Biochemist: The target is a bacterial cytoplasmic protein.

Target sequence: MSIHADPVKVAPQMYKALLENQRVRVLEARVKPGVTAPMHSHPGSVVYFLADSKAKFTFPDGKTEVIEAKAGHVMWFDHLAHSVEDLGTHEAHVLIIELKH

Starting nanobody sequence: QVQLQESGGGLVQAGGSLRLSCAASGRVSSHYKFGWFRQAPGKEREFVATINWKNGFTYYTDSVKGRFTISRDNAKNTVYLQMNSLKPDDTAVYYCAAYDSRFFFSVSQESYKYWGQGTQVTVSS

Here is the predicted structure of the unmutated complex.
Amino acid sequence: MSIHADPVKVAPQMYKALLENQRVRVLEARVKPGVTAPMHSHPGSVVYFLADSKAKFTFPDGKTEVIEAKAGHVMWFDHLAHSVEDLGTHEAHVLIIELKH
Amino acid sequence: QVQLQESGGGLVQAGGSLRLSCAASGRVSSHYKFGWFRQAPGKEREFVATINWKNGFTYYTDSVKGRFTISRDNAKNTVYLQMNSLKPDDTAVYYCAAYDSRFFFSVSQESYKYWGQGTQVTVSS
């Protein structure tokens, strides 16, 4: 099983492709409170938070990081593989702009 | 765990300069991001500048671009904020802050886990 799994394929109820061309893929992601998105990967990406979010990322080596953000936040994420657990009280909701090489 | 201690604040006349220092003690990895925030009386704390510890990339809020410079000294585990052409509107308590992340970059205070106690900067007209 590859840690480079496409989020749209492994978690289609949580990740929806909105736009894709040779340069970018734009995903909309929704994760309900207490739900875990299974291990998947993203290239380097810009993330726009559509709602307040608190999430626990678990990486392939088993280490974790907790991310908190407010609606309207913008973050850069380096290439990563992770699973994502929503720790918040509301649905996590983000746009992910994946940069293709 | 990292602990942060600011120094270098004080009273200065408009047009003057100050250099703030933030000494980091404890465990500092190459994944740390450091930043300066400030809080003026009656206002929300706001982002000023950030530096990526590993690669030295910097980012500034618009109101300080060209006047403030964030820098680092890896050997001393210290981050600096050189503040030039100071204005009365720069009057605030300045806080050093940091977070440790292998993969994300943010300028929002909610992302910063470690905070210093703050140093007062007062710019008189």

All structures and outcomes here are computed predictions, with nothing measured.

The first trial is S111->G in the binder's CDR3, where the serine grazes target E68 and M75. Is predicted binding lower or higher afterward?

Structural biologist: Lower, so the starting design remains the parent. The variant has no reliably predicted pose. Glycine may loosen the loop, since such faint contacts hardly explain the loss.

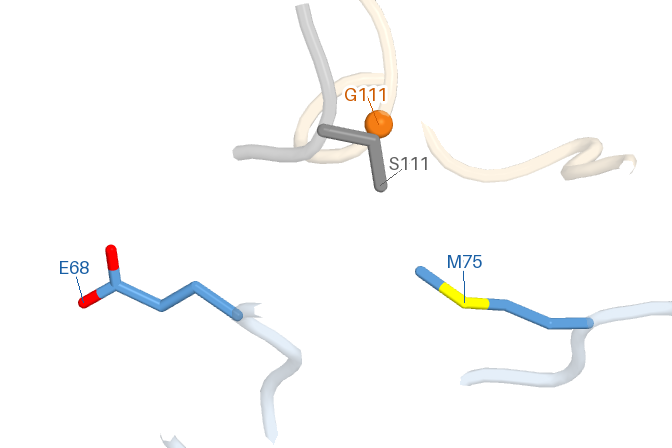
S111->G near target E68 and M75, with the old side chain gray, the new residue orange and the target's residues blue. Here and below, any dashes link polar atoms that lie close in one sampled model; the discussion ignores those that don't recur across predictions.

Biochemist: In CDR3, F103 lies against target F57, F59, E65, I67, F77 and L80, and F104 against I67, M75 and F77. Binder F105 rests on target W76, and the backbones of F103 and F105 hydrogen bond to those of target D78 and W76, respectively. Is it true that F103->M/F104->M/F105->Y would leave binding unaffected?

Structural biologist: No, predicted binding rises, and this becomes the parent. M103 trades target E65, I67 and L80 for H82, keeping the phenylalanine contacts and backbone bond. M104 and Y105 inherit their predecessors' contacts, and binder R102 gains packing against target E65. Flexible methionine may fit better among the aromatic rings, but this trial isolates no single mutation.

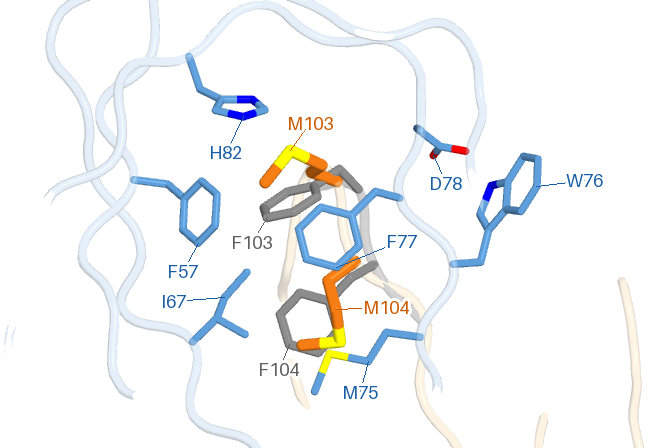
F103->M/F104->M among target F57, I67, M75, F77 and H82.

Biochemist: Consider M104->Y/S106->G/S108->Q in CDR3. M104 covers target I67, M75 and F77, S106 meets target M75, and S108 now only brushes target H73. Does this raise, lower or preserve binding?

Structural biologist: It sharply lowers predicted binding, and no dependable complex emerges. Tyrosine may put a hydroxyl on a greasy patch, or glycine may slacken the loop, but the effects cannot be separated here.

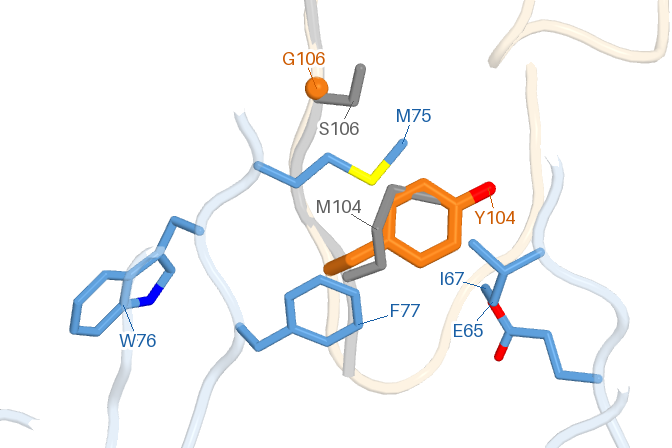
M104->Y/S106->G beside target I67, M75 and F77.

Biochemist: Binder M103 nestles among target F57, F59, F77 and H82. True or false: M103->I would outperform the parent.

Structural biologist: False, it is predicted to underperform. Isoleucine keeps the phenylalanine contacts and the backbone bond to target D78, but touches L80 instead of H82. Binder R102 also stops packing against target E65. A shorter, beta-branched side chain probably fits this pocket less well.

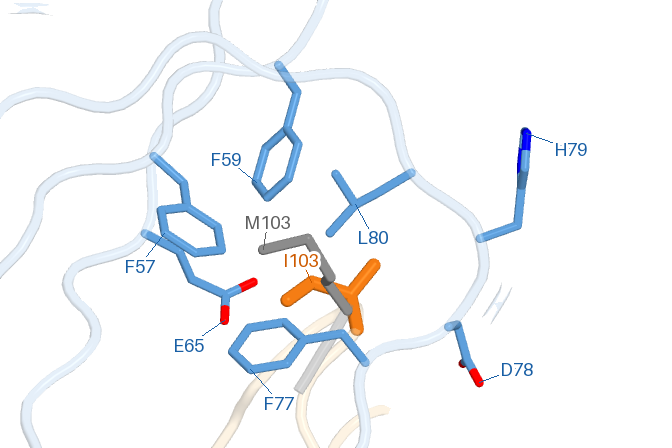
M103->I among target F57, F59, F77 and L80.

Biochemist: If M104->F were made, where the methionine touches target I67, M75 and F77, would you call the result a stronger or weaker binder?

Structural biologist: Neither; the prediction is comparable, and the parent stays. Phenylalanine covers the same residues, while binder M103 gains target L80 and binder R102 loses its packing against target E65. The patch seems to accept either hydrophobic side chain, suggesting that the earlier gain comes from position 103, 105 or both.

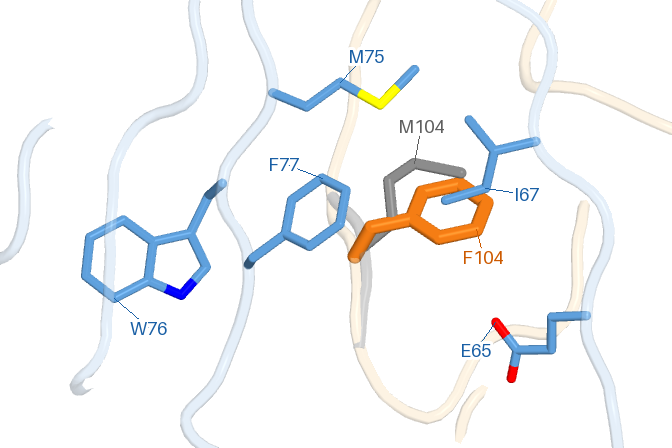
M104->F against target I67, M75 and F77.

Biochemist: N52, in CDR2, has no lasting target contact, M103 occupies the target's aromatic pocket, and Y105 leans on target W76. Is the binder worse than the parent after N52->K/M103->I/Y105->I?

Structural biologist: Yes, it is predicted to bind worse. K52 forms a salt bridge with target D78, I105 still touches target W76, and both isoleucines keep their backbone bonds. However, I103 misses target H82, and binder R102 no longer packs against target E65. M103->I is unfavorable alone, so it plausibly contributes, and the new salt bridge does not rescue the combination.

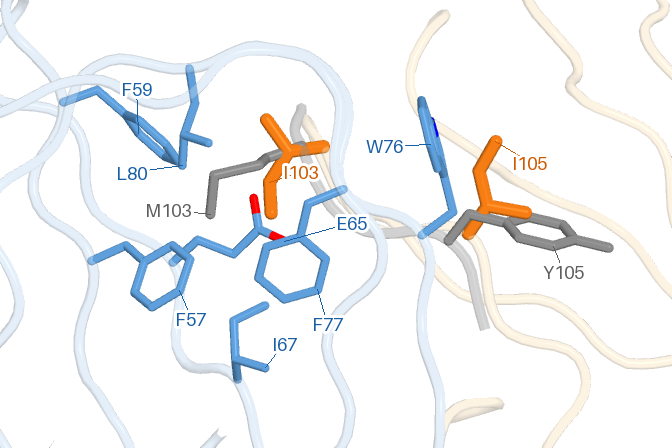
M103->I/Y105->I with target F57, F59, W76 and F77.

Biochemist: Binder S108 makes only glancing contact with target H73. Is binding lower or higher after S108->K?

Structural biologist: Lower, in the prediction. Lysine does lie against target H73, while binder M103 shifts from target H82 to L80. That shift may be costly, or positive charge may be unwelcome on a surface that includes target K70.

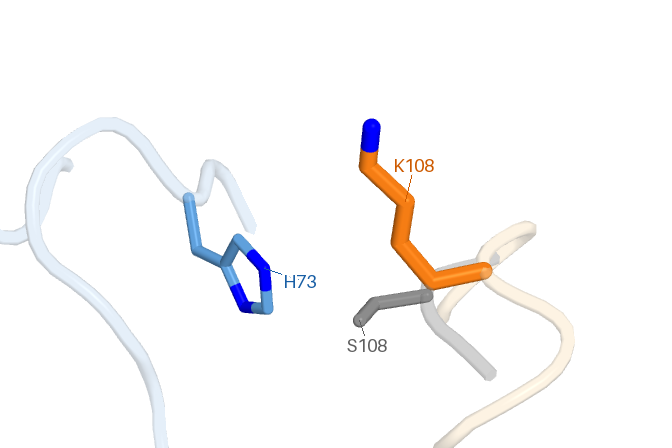
S108->K next to target H73.

Biochemist: E110, in CDR3, sits against target K70 and H73. Is it true that E110->W would leave binding unaffected?

Structural biologist: No, predicted binding drops steeply. Tryptophan keeps target K70 but loses H73. Binder Y105 gains packing and a hydrogen bond with target D78, M103 swaps target H82 for L80, and R102 loses packing against target E65. Glutamate's charge may complement the target lysine, although no salt bridge is modelled, or the bulky indole may displace the loop.

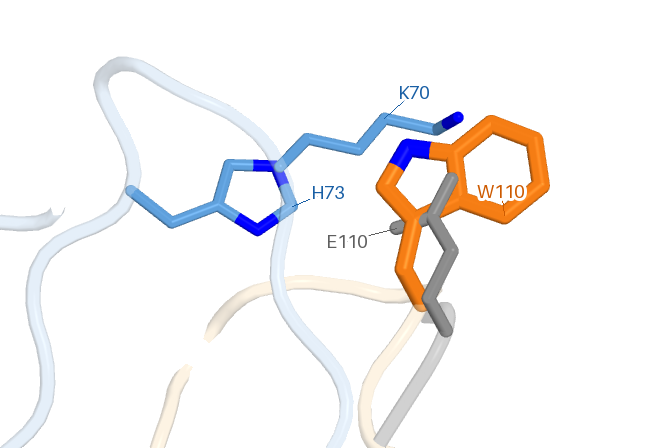
E110->W beside target K70 and H73.

Biochemist: Consider R102->F/M104->L/Y105->F. R102, in CDR3, runs along target F59, K63, E65 and L80, with a salt bridge to D61 and a backbone hydrogen bond to E65, though K63 puts a like charge nearby. M104 and Y105 cover target I67, M75, W76 and F77. Is binding raised, lowered or preserved?

Structural biologist: Predicted binding is greatly lowered, and the binder cannot be placed with confidence. Phenylalanine cannot form the salt bridge, a plausible cause, though the other mutations may share the blame.

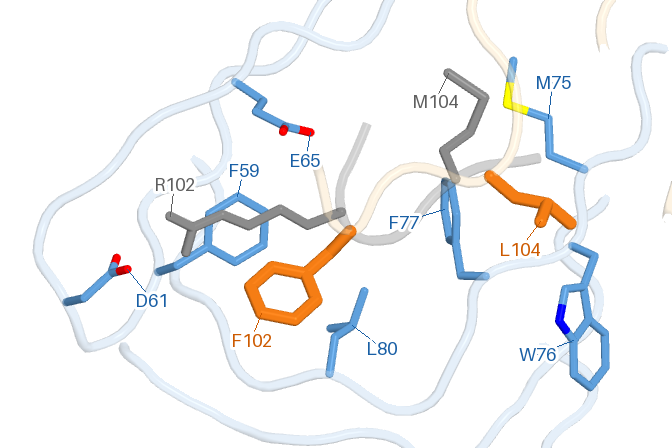
R102->F/M104->L with target F59, D61, M75 and F77.

Biochemist: R102->E/M104->H/Y105->Q changes those same residues, which face target D61, the patch around M75, and W76. True or false: this variant would outperform the parent.

Structural biologist: False, it is predicted to fall far short, with no trustworthy pose. Glutamate might suit target K63 but would probably repel D61 and E65. The more polar histidine and glutamine may also cover the hydrophobic surface poorly.

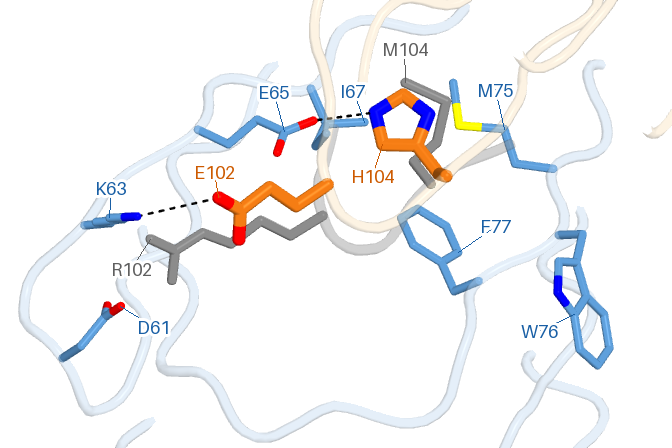
R102->E/M104->H with target D61, K63, E65, I67 and M75.

Biochemist: R102 pairs with target D61, S108 skims target H73, and E110 contacts target K70 and H73. Would R102->Y/S108->G/E110->Q give a stronger or weaker binder?

Structural biologist: Much weaker, by prediction, and its position on the target is uncertain. Removing both charges may spoil the electrostatic match, and glycine may add flexibility, but no mutation is isolated.

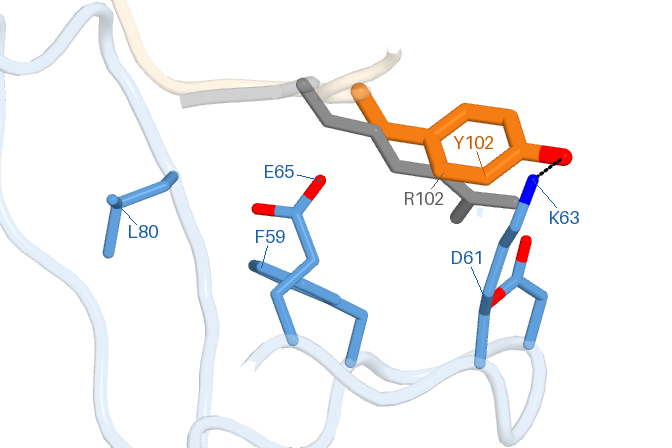
R102->Y among target F59, D61, K63, E65 and L80.

Biochemist: S108->R replaces the serine that lightly touches target H73. Is this a worse binder than the parent?

Structural biologist: Yes, it is predicted to bind far worse, without a credible bound arrangement. Together with the lysine result, this suggests that positive charge is poorly tolerated here.

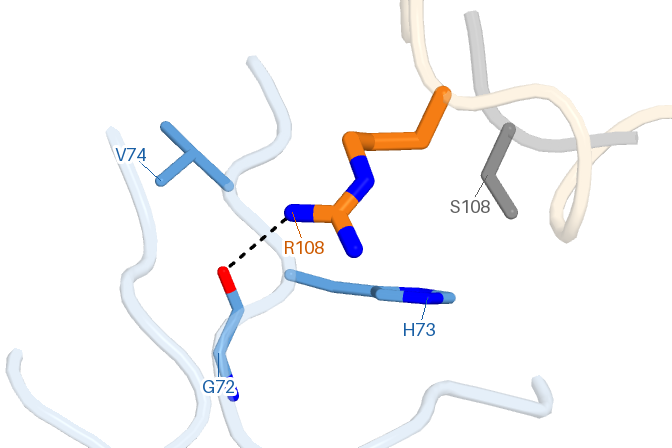
S108->R near target G72, H73 and V74.

Biochemist: Binder S106 rests against target M75. Is binding lower or higher after S106->G alone?

Structural biologist: Predicted binding is far lower, and there is no reliable complex to inspect. Glycine removes the side chain and frees the backbone, so serine may help hold CDR3 in shape. This mutation could be enough to explain the loss with M104->Y/S106->G/S108->Q.

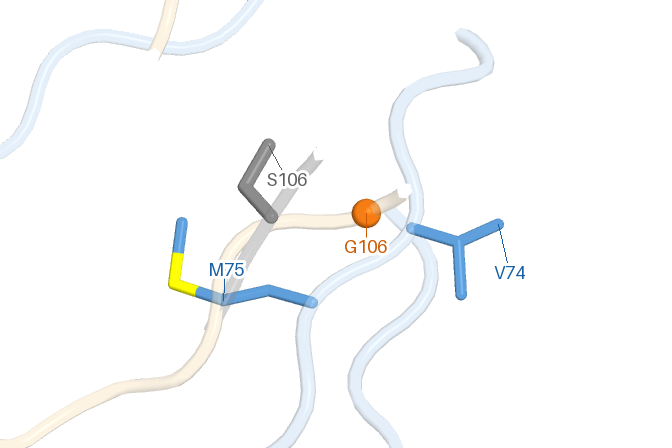
S106->G beside target V74 and M75.

Biochemist: M103 fills the target's aromatic pocket, M104 covers target I67, M75 and F77, and Y105 meets target W76. Is it true that M103->I/M104->F/Y105->I would leave binding unaffected?

Structural biologist: No, computed binding falls heavily, and no convincing pose remains. M104->F is neutral alone, and both isoleucines appear in an earlier unfavorable trial, making them the likelier cause. No contacts are available to explain why this loss is larger.

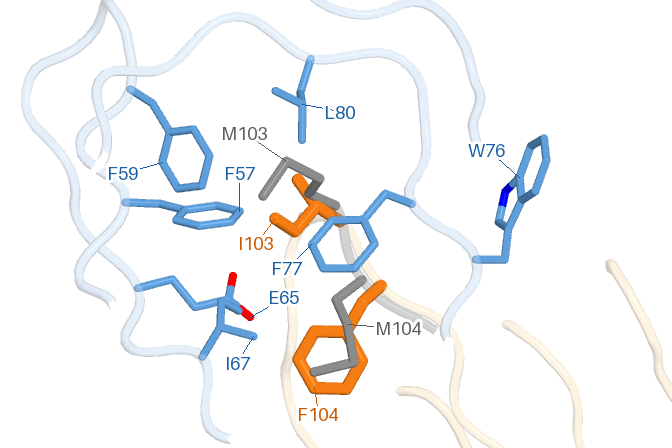
M103->I/M104->F among target F57, F59, I67 and F77.

Biochemist: Consider Y105->V. The tyrosine lies against target W76, and their backbones are hydrogen bonded. Does the mutation raise, lower or preserve binding?

Structural biologist: It lowers predicted binding. Valine keeps both interactions, so the contacts alone do not explain it. An aromatic ring may simply cover the tryptophan better than a small branched side chain.

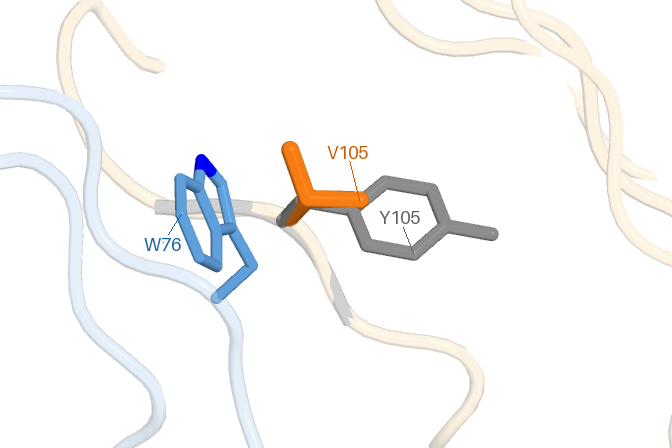
Y105->V against target W76.

Biochemist: S108->Y puts a ring where serine just reaches target H73. True or false: this variant would outperform the parent.

Structural biologist: True, it is predicted to bind better, and it becomes the parent. Y108 lies across target H73, V74 and M75 and hydrogen bonds to the V74 backbone. Binder M103 adds target L80 while keeping H82. Tyrosine probably suits this strand because it offers a broad surface and a hydroxyl without positive charge.

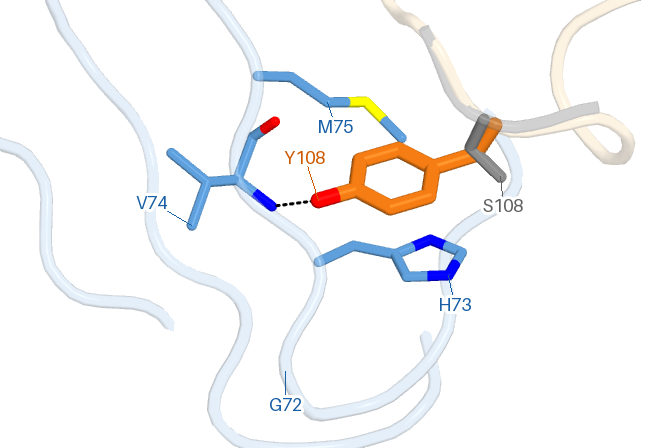
S108->Y along target G72, H73, V74 and M75.

Biochemist: Which design is best overall?

Structural biologist: The one carrying F103->M/F104->M/F105->Y/S108->Y. It is predicted to bind far better than the start, with moderate confidence in the modelled interface.

Final sequence: QVQLQESGGGLVQAGGSLRLSCAASGRVSSHYKFGWFRQAPGKEREFVATINWKNGFTYYTDSVKGRFTISRDNAKNTVYLQMNSLKPDDTAVYYCAAYDSRMMYSVYQESYKYWGQGTQVTVSS

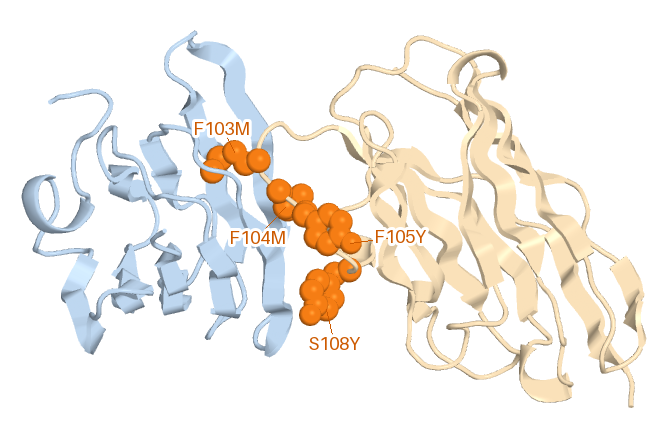
The final complex, with the target pale blue, the binder pale orange and side chains that differ from the start as orange spheres.

Biochemist: What does this target want from a binder?

Structural biologist: The predictions favor a CDR3 laid along the target's strands, sharing backbone hydrogen bonds with target W76 and D78. At the center, they favor methionine at binder position 103 for the aromatic pocket, methionine or phenylalanine at 104 for the hydrophobic patch, and tyrosine at 105 against target W76. Tyrosine at 108 extends the interface over target H73 to M75.

Around that core, they favor keeping binder R102 paired with target D61, S106 against target M75, and E110 beside target K70, although R102 is only ever changed in combination. Binder S101 hydrogen bonds to target E65 but is untested. They argue against glycine at 106 or 111, beta-branched residues at 103 or 105, positive charge at 108 and tryptophan at 110.